# Substitutions in a minibinder against adenylyl-sulfate kinase

The target is adenylyl-sulfate kinase from Actinotalea.

Target sequence: MPSPSSTTQVLLIGGRSGVGKSSAAFALAELWQQEAREHCLVDGDNLSAAYPKPFDDPDGGQLTETNLRALWRTYEAVGYRRVIYVNTVSVLEHAMVTRALGGAVELRAALLTAPDDVVAARLGERETGSALIAHLSRSAMAASRLHHEAAPWVARVPTEQRTPAQVAQELARIALGGEGQR

Starting binder sequence: MTEREREELIEILNDLLQMVVRMLNKVEKSDGENGEEKWRILQDIGYAIFRLIDELEEENRRERARRRRRNR

Backbone model:
Amino acid sequence: MPSPSSTTQVLLIGGRSGVGKSSAAFALAELWQQEAREHCLVDGDNLSAAYPKPFDDPDGGQLTETNLRALWRTYEAVGYRRVIYVNTVSVLEHAMVTRALGGAVELRAALLTAPDDVVAARLGERETGSALIAHLSRSAMAASRLHHEAAPWVARVPTEQRTPAQVAQELARIALGGEGQR
Amino acid sequence: MTEREREELIEILNDLLQMVVRMLNKVEKSDGENGEEKWRILQDIGYAIFRLIDELEEENRRERARRRRRNR
């Protein structure tokens, strides 16, 4: 087994609800398992999935950072040095992730995209009516924000007409430094 | 405000959010420098609508919990 690096390798996977980011992240983790490449997978949505929200943290951001820090200490102690971090807006959260992980961190990021009609079809497979409309509106707002605010160094990865495994192959190239010299 | 009244307002607010999304799409496709300011204003409006929906839903959840305690 190669010696662990002192630098933690992070891939941020972001994207609007309905874009397939969880499926892509699981596919990447499966690919790396088949390659015997150590990693851990963190779903950022679960780090603040609590009710009610703390009164001094209505957006859950403080809870997310606190829980990520605690969770990472457990993984780091075992010897993991490669993290897949998945959250809708994760590609905008590099400062928080760096603070939580501490130490030397090498960050890469991928923003998954898909046209509105592809997202609507995907979400419509599980939801209907006014709940679907509300979900689509929130998803579209997130996509607009991500499109506008994600920095140029964040890779854009279209997902329409691709399987999760195909998307994962591109994510692996991004994570392993195919663009590290740019 | 009753639970029913809050649900009706939530439906209106979701319709408004849908309209904001349509406006965002038009601004993103059509304008450079003027598009940036319009985009920011529309994002702020959409975010405000989203927060109000969340608050109304939270109020409904709290009222349902109180009713269930009284009726047990």

All structures and outcomes described here are computed from models of the binding interface, not measured.

## 1. Positions 47 and 51

With the starting binder as the template, the first design changes tyrosine 47 to phenylalanine and arginine 51 to glutamate, both in helix 2. Tyr47 grazes target Asp59 and Met141, while Arg51 has no stable partner on the target. Predicted binding is essentially unchanged, and the template stays. Phe47 still grazes Met141 and Glu51 remains unengaged, suggesting that neither the hydroxyl nor the charge matters much.

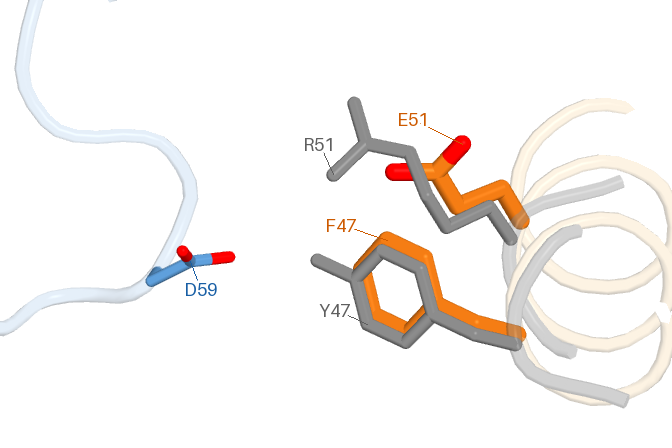
Tyrosine 47 to phenylalanine and arginine 51 to glutamate, with old side chains in gray, new ones in orange and target Asp59 in blue. In every panel, a dashed line is a polar contact in that particular model; a bond that most other predictions lack is treated as absent in the text.

## 2. Positions 25 and 32

Asparagine 25 to arginine, in helix 1, is paired with glycine 32 to aspartate, in the loop. Asn25 only just reaches target Asp116, and Gly32 makes no lasting contact. The result is a predicted gain, and this design becomes the template. Arg25 forms a salt bridge with Asp116, which apparently outweighs any repulsion from the nearby target Arg16. Since Asp32 stays off the interface, the arginine is the likelier cause, although neither substitution is tested alone.

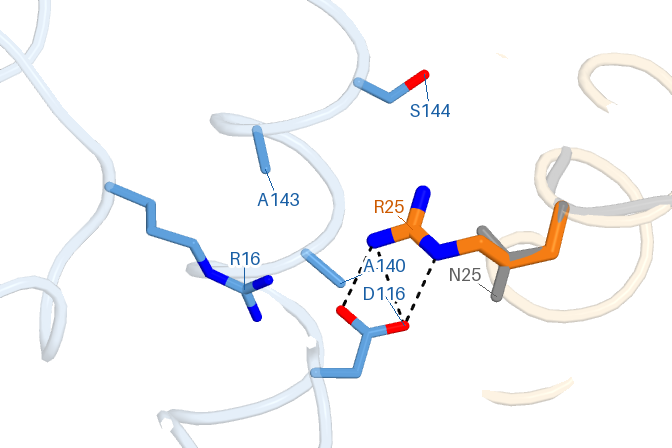
Asparagine 25 to arginine, with target Arg16, Asp116 and Ala140.

## 3. Position 43

The substitution is glutamine 43 to methionine, in helix 2. Gln43 hydrogen-bonds to target Ser144 and to the backbone of target Met141. The design scores above the template and replaces it. Met43 lies against target Met141 and Arg145, while binder Leu24 loosens its contact with Met141. A flexible nonpolar side chain probably suits this patch because it covers hydrophobic surface without the cost of stripping water from an amide.

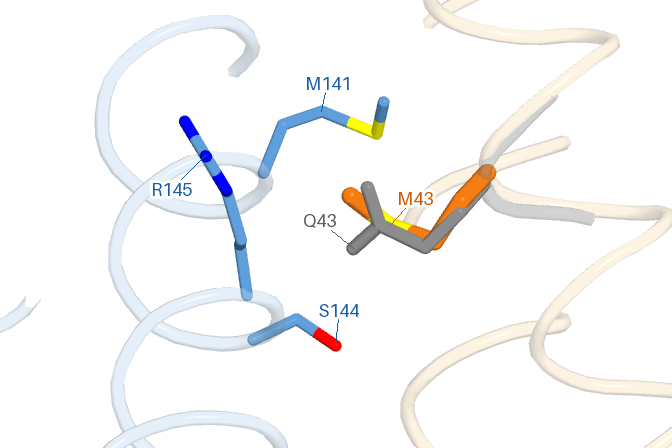
Glutamine 43 to methionine, with target Met141, Ser144 and Arg145.

## 4. Positions 24 and 50

This design combines leucine 24 to threonine, in helix 1, with phenylalanine 50 to aspartate, in helix 2. Leu24 lightly contacts target Met141 and Ser144, and Phe50 rests on target Arg138 and Met141. It scores about level with the template, which is kept. Thr24 brushes Ser144, and Asp50 gives up Met141 but forms a salt bridge with Arg138. The new charge pair may offset the lost nonpolar packing, though contacts also shift elsewhere.

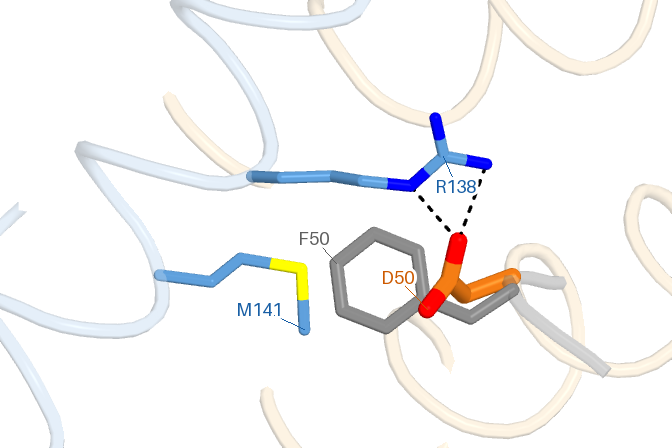
Phenylalanine 50 to aspartate, with target Arg138 and Met141.

## 5. Positions 25 and 58

Arginine 25 to lysine comes with glutamate 58 to tyrosine, in helix 2. Arg25 pairs with target Asp116, and Glu58 both lies against and hydrogen-bonds to target Tyr51. Predicted binding is weaker, so neither is retained. Lys25 preserves the salt bridge. Tyr58 contacts target Tyr51 and Pro52 without a hydrogen bond, and binder Arg61 bonds to Tyr51 instead. The cost could lie in losing the glutamate's bond or in lysine's more limited hydrogen bonding.

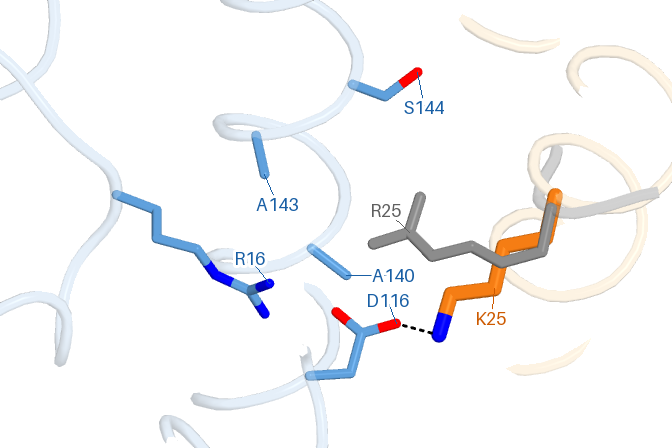
Arginine 25 to lysine, with target Arg16, Asp116 and Ser144.

## 6. Positions 14 and 39

Here the substitutions are asparagine 14 to phenylalanine, in helix 1, and tryptophan 39 to leucine, in helix 2. Asn14 skims target Ala134, whereas Trp39 hydrogen-bonds to target Ser144 and spreads across Arg145, His148 and Glu149. A large predicted loss follows, and the template stands.

Phe14 meets target Ala134 and Ser137, but Leu39 scarcely reaches His148, and binder Glu36 loses its hydrogen bond to that histidine. Removing the broad indole ring plausibly does harm, though this design alone cannot apportion the loss.

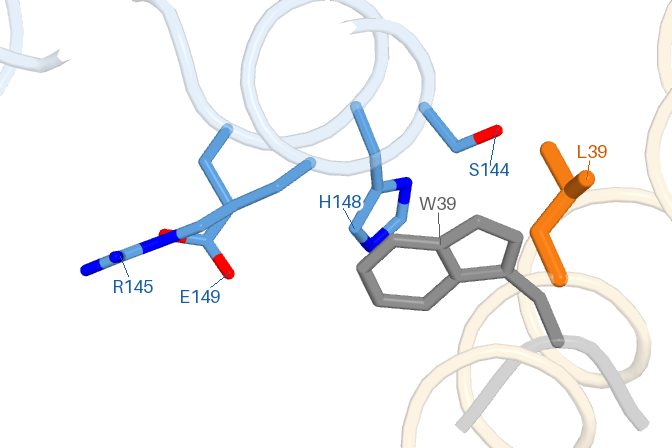
Tryptophan 39 to leucine, with target Ser144, Arg145, His148 and Glu149.

## 7. Position 67

Arginine 67 to glutamine alters a residue near the end of helix 2 that has no persistent target contact. The design is neither a better nor a poorer predicted binder, and is not carried forward. Gln67 is equally remote from the target, which probably explains the indifference.

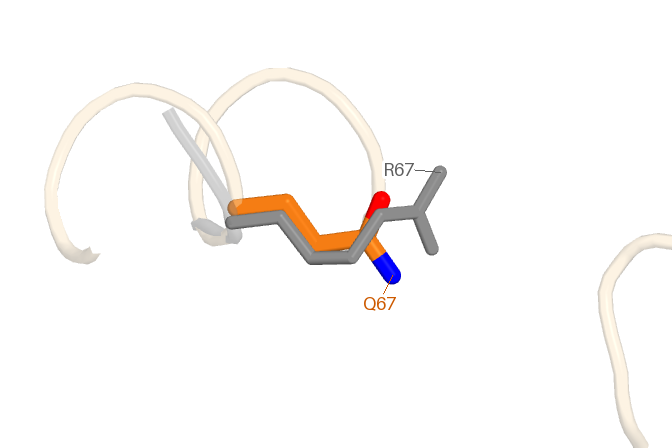
Arginine 67 to glutamine, with no target residue near enough to be drawn.

## 8. Positions 18 and 24

Helix 1 receives glutamine 18 to arginine and leucine 24 to lysine. Gln18 sits against target Ile133, and Leu24 is at the edge of target Met141 and Ser144. The design scores far below the template and is set aside.

Arg18 keeps the Ile133 contact. Lys24 hydrogen-bonds to Ser144, while binder Trp39 loses both its own bond to that serine and its packing against target Arg145. The lysine seems to compete with the tryptophan, so its new hydrogen bond may cost more than it brings.

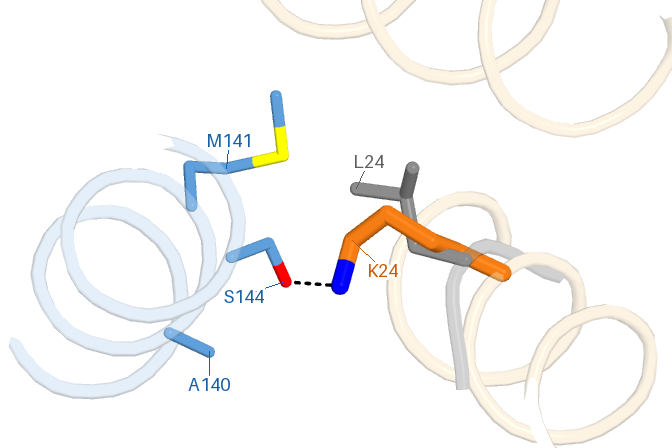
Leucine 24 to lysine, with target Ala140, Met141 and Ser144.

## 9. Positions 24 and 50

Leucine 24 to tryptophan is combined with phenylalanine 50 to valine. In the template, Leu24 grazes target Met141 and Ser144, and Phe50 covers target Arg138 and Met141. This is a much poorer predicted binder, and the template is unchanged.

Trp24 presses on Met141 and hydrogen-bonds to Ser144, Val50 reaches only Met141, and binder Val21 loses target Ser137. Unlike the earlier aspartate, valine offers Arg138 nothing in place of the ring. Position 24 may also lack room, since designs with lysine or tryptophan there fare badly and the one with threonine does not. Each, however, carries a second substitution.

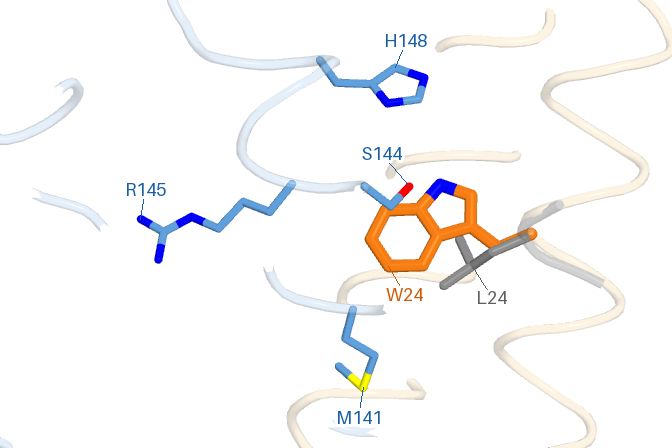
Leucine 24 to tryptophan, with target Met141, Ser144, Arg145 and His148.

## 10. Position 39

Tryptophan 39 to leucine is now made alone, replacing the ring that bonds to target Ser144 and lies over Arg145, His148 and Glu149. Predicted binding is weaker, and Trp39 is kept. Leu39 again makes only glancing contact with His148, and the bond from binder Glu36 to His148 again disappears. Leucine apparently cannot replace the indole's surface and hydrogen-bond donor. The loss is smaller than in design 6, suggesting that Phe14 adds a penalty there.

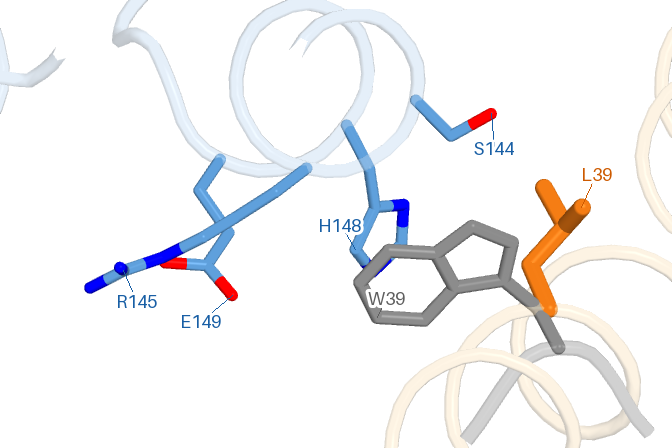
Tryptophan 39 to leucine, beside target Ser144, Arg145, His148 and Glu149.

## 11. Positions 14 and 17

The next design makes asparagine 14 to alanine and leucine 17 to alanine, a turn apart in helix 1. Asn14 hardly contacts target Ala134, and Leu17 leans on target Ser137. It is a better predicted binder and becomes the template.

Ala14 nestles against target Ile133 and Ala134, while Ala17 only brushes Ser137. Binder Glu11 now reaches target Ser130, binder Gln18 gains a backbone hydrogen bond with Ser137, and binder Phe50 meets Ala134. The smaller side chains may let the helices settle closer to the target, and alanine also favors helix formation. The credit belongs to the pair.

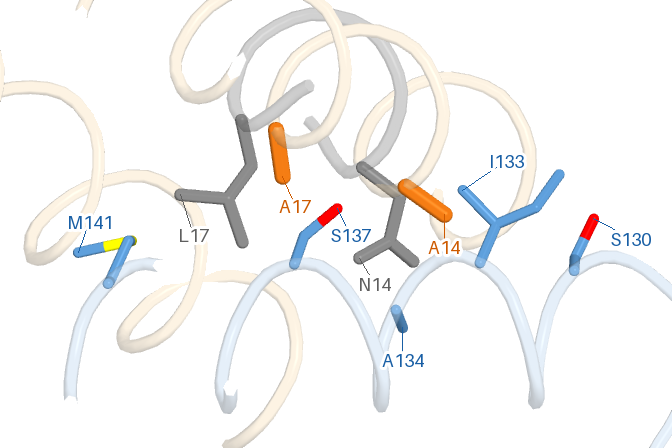
Asparagine 14 to alanine and leucine 17 to alanine, with target Ser130, Ile133, Ala134 and Ser137.

## 12. Position 15

Aspartate 15 to glutamate lengthens a helix 1 side chain that skims target Ile133. There is no clear predicted gain or loss, so the template remains. Glu15 is just as marginal, and although binder Ala14 loses its packing on Ile133, an extra methylene at the rim seems to matter little.

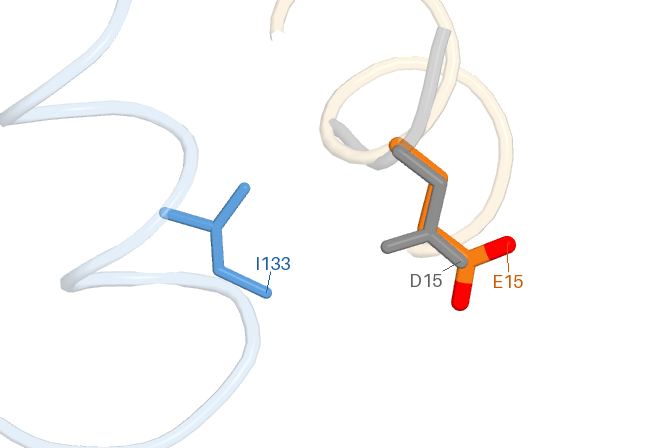
Aspartate 15 to glutamate, with target Ile133.

## 13. Position 14

Alanine 14 to glycine removes the methyl group that contacts target Ile133 and Ala134. The outcome is a predicted loss, and alanine stays. Gly14 has only faint contact with target Ile133 and Ser137. Reduced packing and glycine's tendency to destabilize helices are both plausible causes.

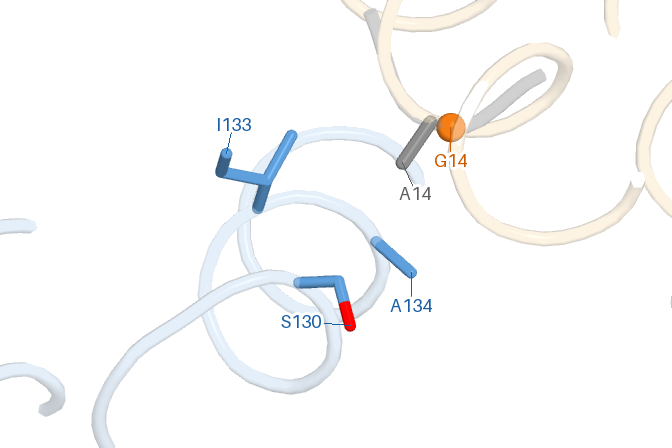
Alanine 14 to glycine, with target Ser130, Ile133 and Ala134.

## 14. Position 18

Glutamine 18 to arginine is tested alone. Gln18 rests on target Ile133 and has a backbone hydrogen bond with target Ser137. Predicted binding holds about steady, and the template is retained. Arg18 reproduces both contacts, which probably accounts for the tie. This points to Lys24 as the source of the loss in design 8, although the template has since changed.

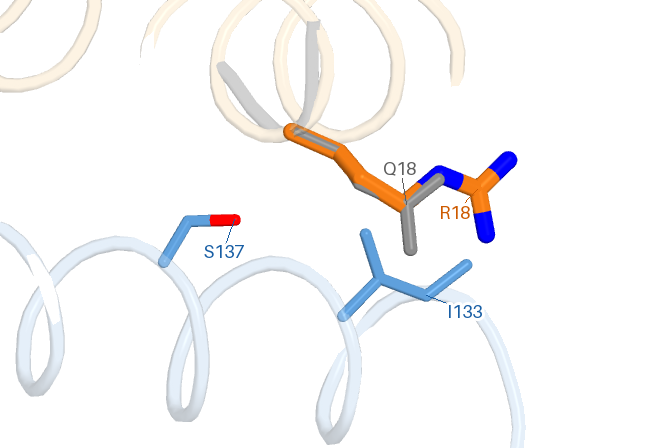
Glutamine 18 to arginine, with target Ile133 and Ser137.

## 15. Position 14

Alanine 14 to lysine places a long, charged side chain where the methyl meets target Ile133 and Ala134. The design scores on a par with the template and is not adopted. Lys14 contacts Ala134, and both it and binder Glu11 hydrogen-bond to target Ser130, while binder Gln18 loses its bond with target Ser137. These changes may cancel. Position 14 thus need not be small, perhaps because a flexible chain can adapt where a rigid ring cannot.

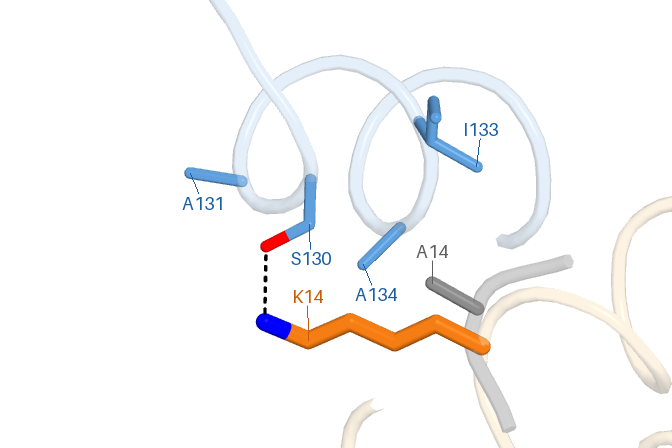
Alanine 14 to lysine, with target Ser130, Ala131, Ile133 and Ala134.

## The resulting binder and the target's preferences

Design 11 is the best overall and a far better predicted binder than the start. It carries asparagine 14 to alanine, leucine 17 to alanine, asparagine 25 to arginine, glycine 32 to aspartate and glutamine 43 to methionine.

Final binder sequence: MTEREREELIEILADLAQMVVRMLRKVEKSDDENGEEKWRILMDIGYAIFRLIDELEEENRRERARRRRRNR

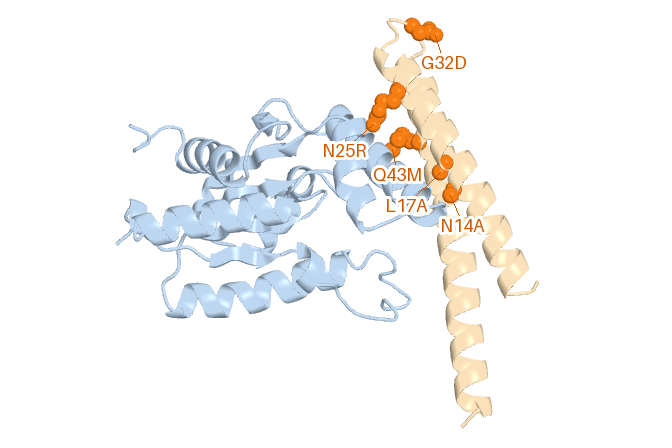
The final complex, with the target in pale blue, the binder in pale orange and side chains that differ from the start as orange spheres.

The predictions favor a largely nonpolar face laid along the target's helical stretch from Ser130 to Glu149. Binder Met43, Tyr47 and Phe50 gather around target Met141, with methionine preferred to glutamine at 43, and binder Val21 covers target Ser137 and Ala140. Tryptophan is favored at 39, where it bonds to target Ser144 and covers Arg145 and His148. Alanines at 14 and 17 together suit the close approach to target Ile133, Ala134 and Ser137.

Around this core, the favored binder places charged side chains: Arg25 for target Asp116, Asp54 for target Arg138, and glutamates 28, 36 and 58 for target Ser144, His148 and Tyr51, respectively. None of these is tested in isolation. The predictions disfavor leucine at binder position 39 and glycine at 14. Less certainly, because the evidence comes from paired substitutions, they also disfavor phenylalanine at 14 and long or bulky side chains at 24 that crowd target Ser144.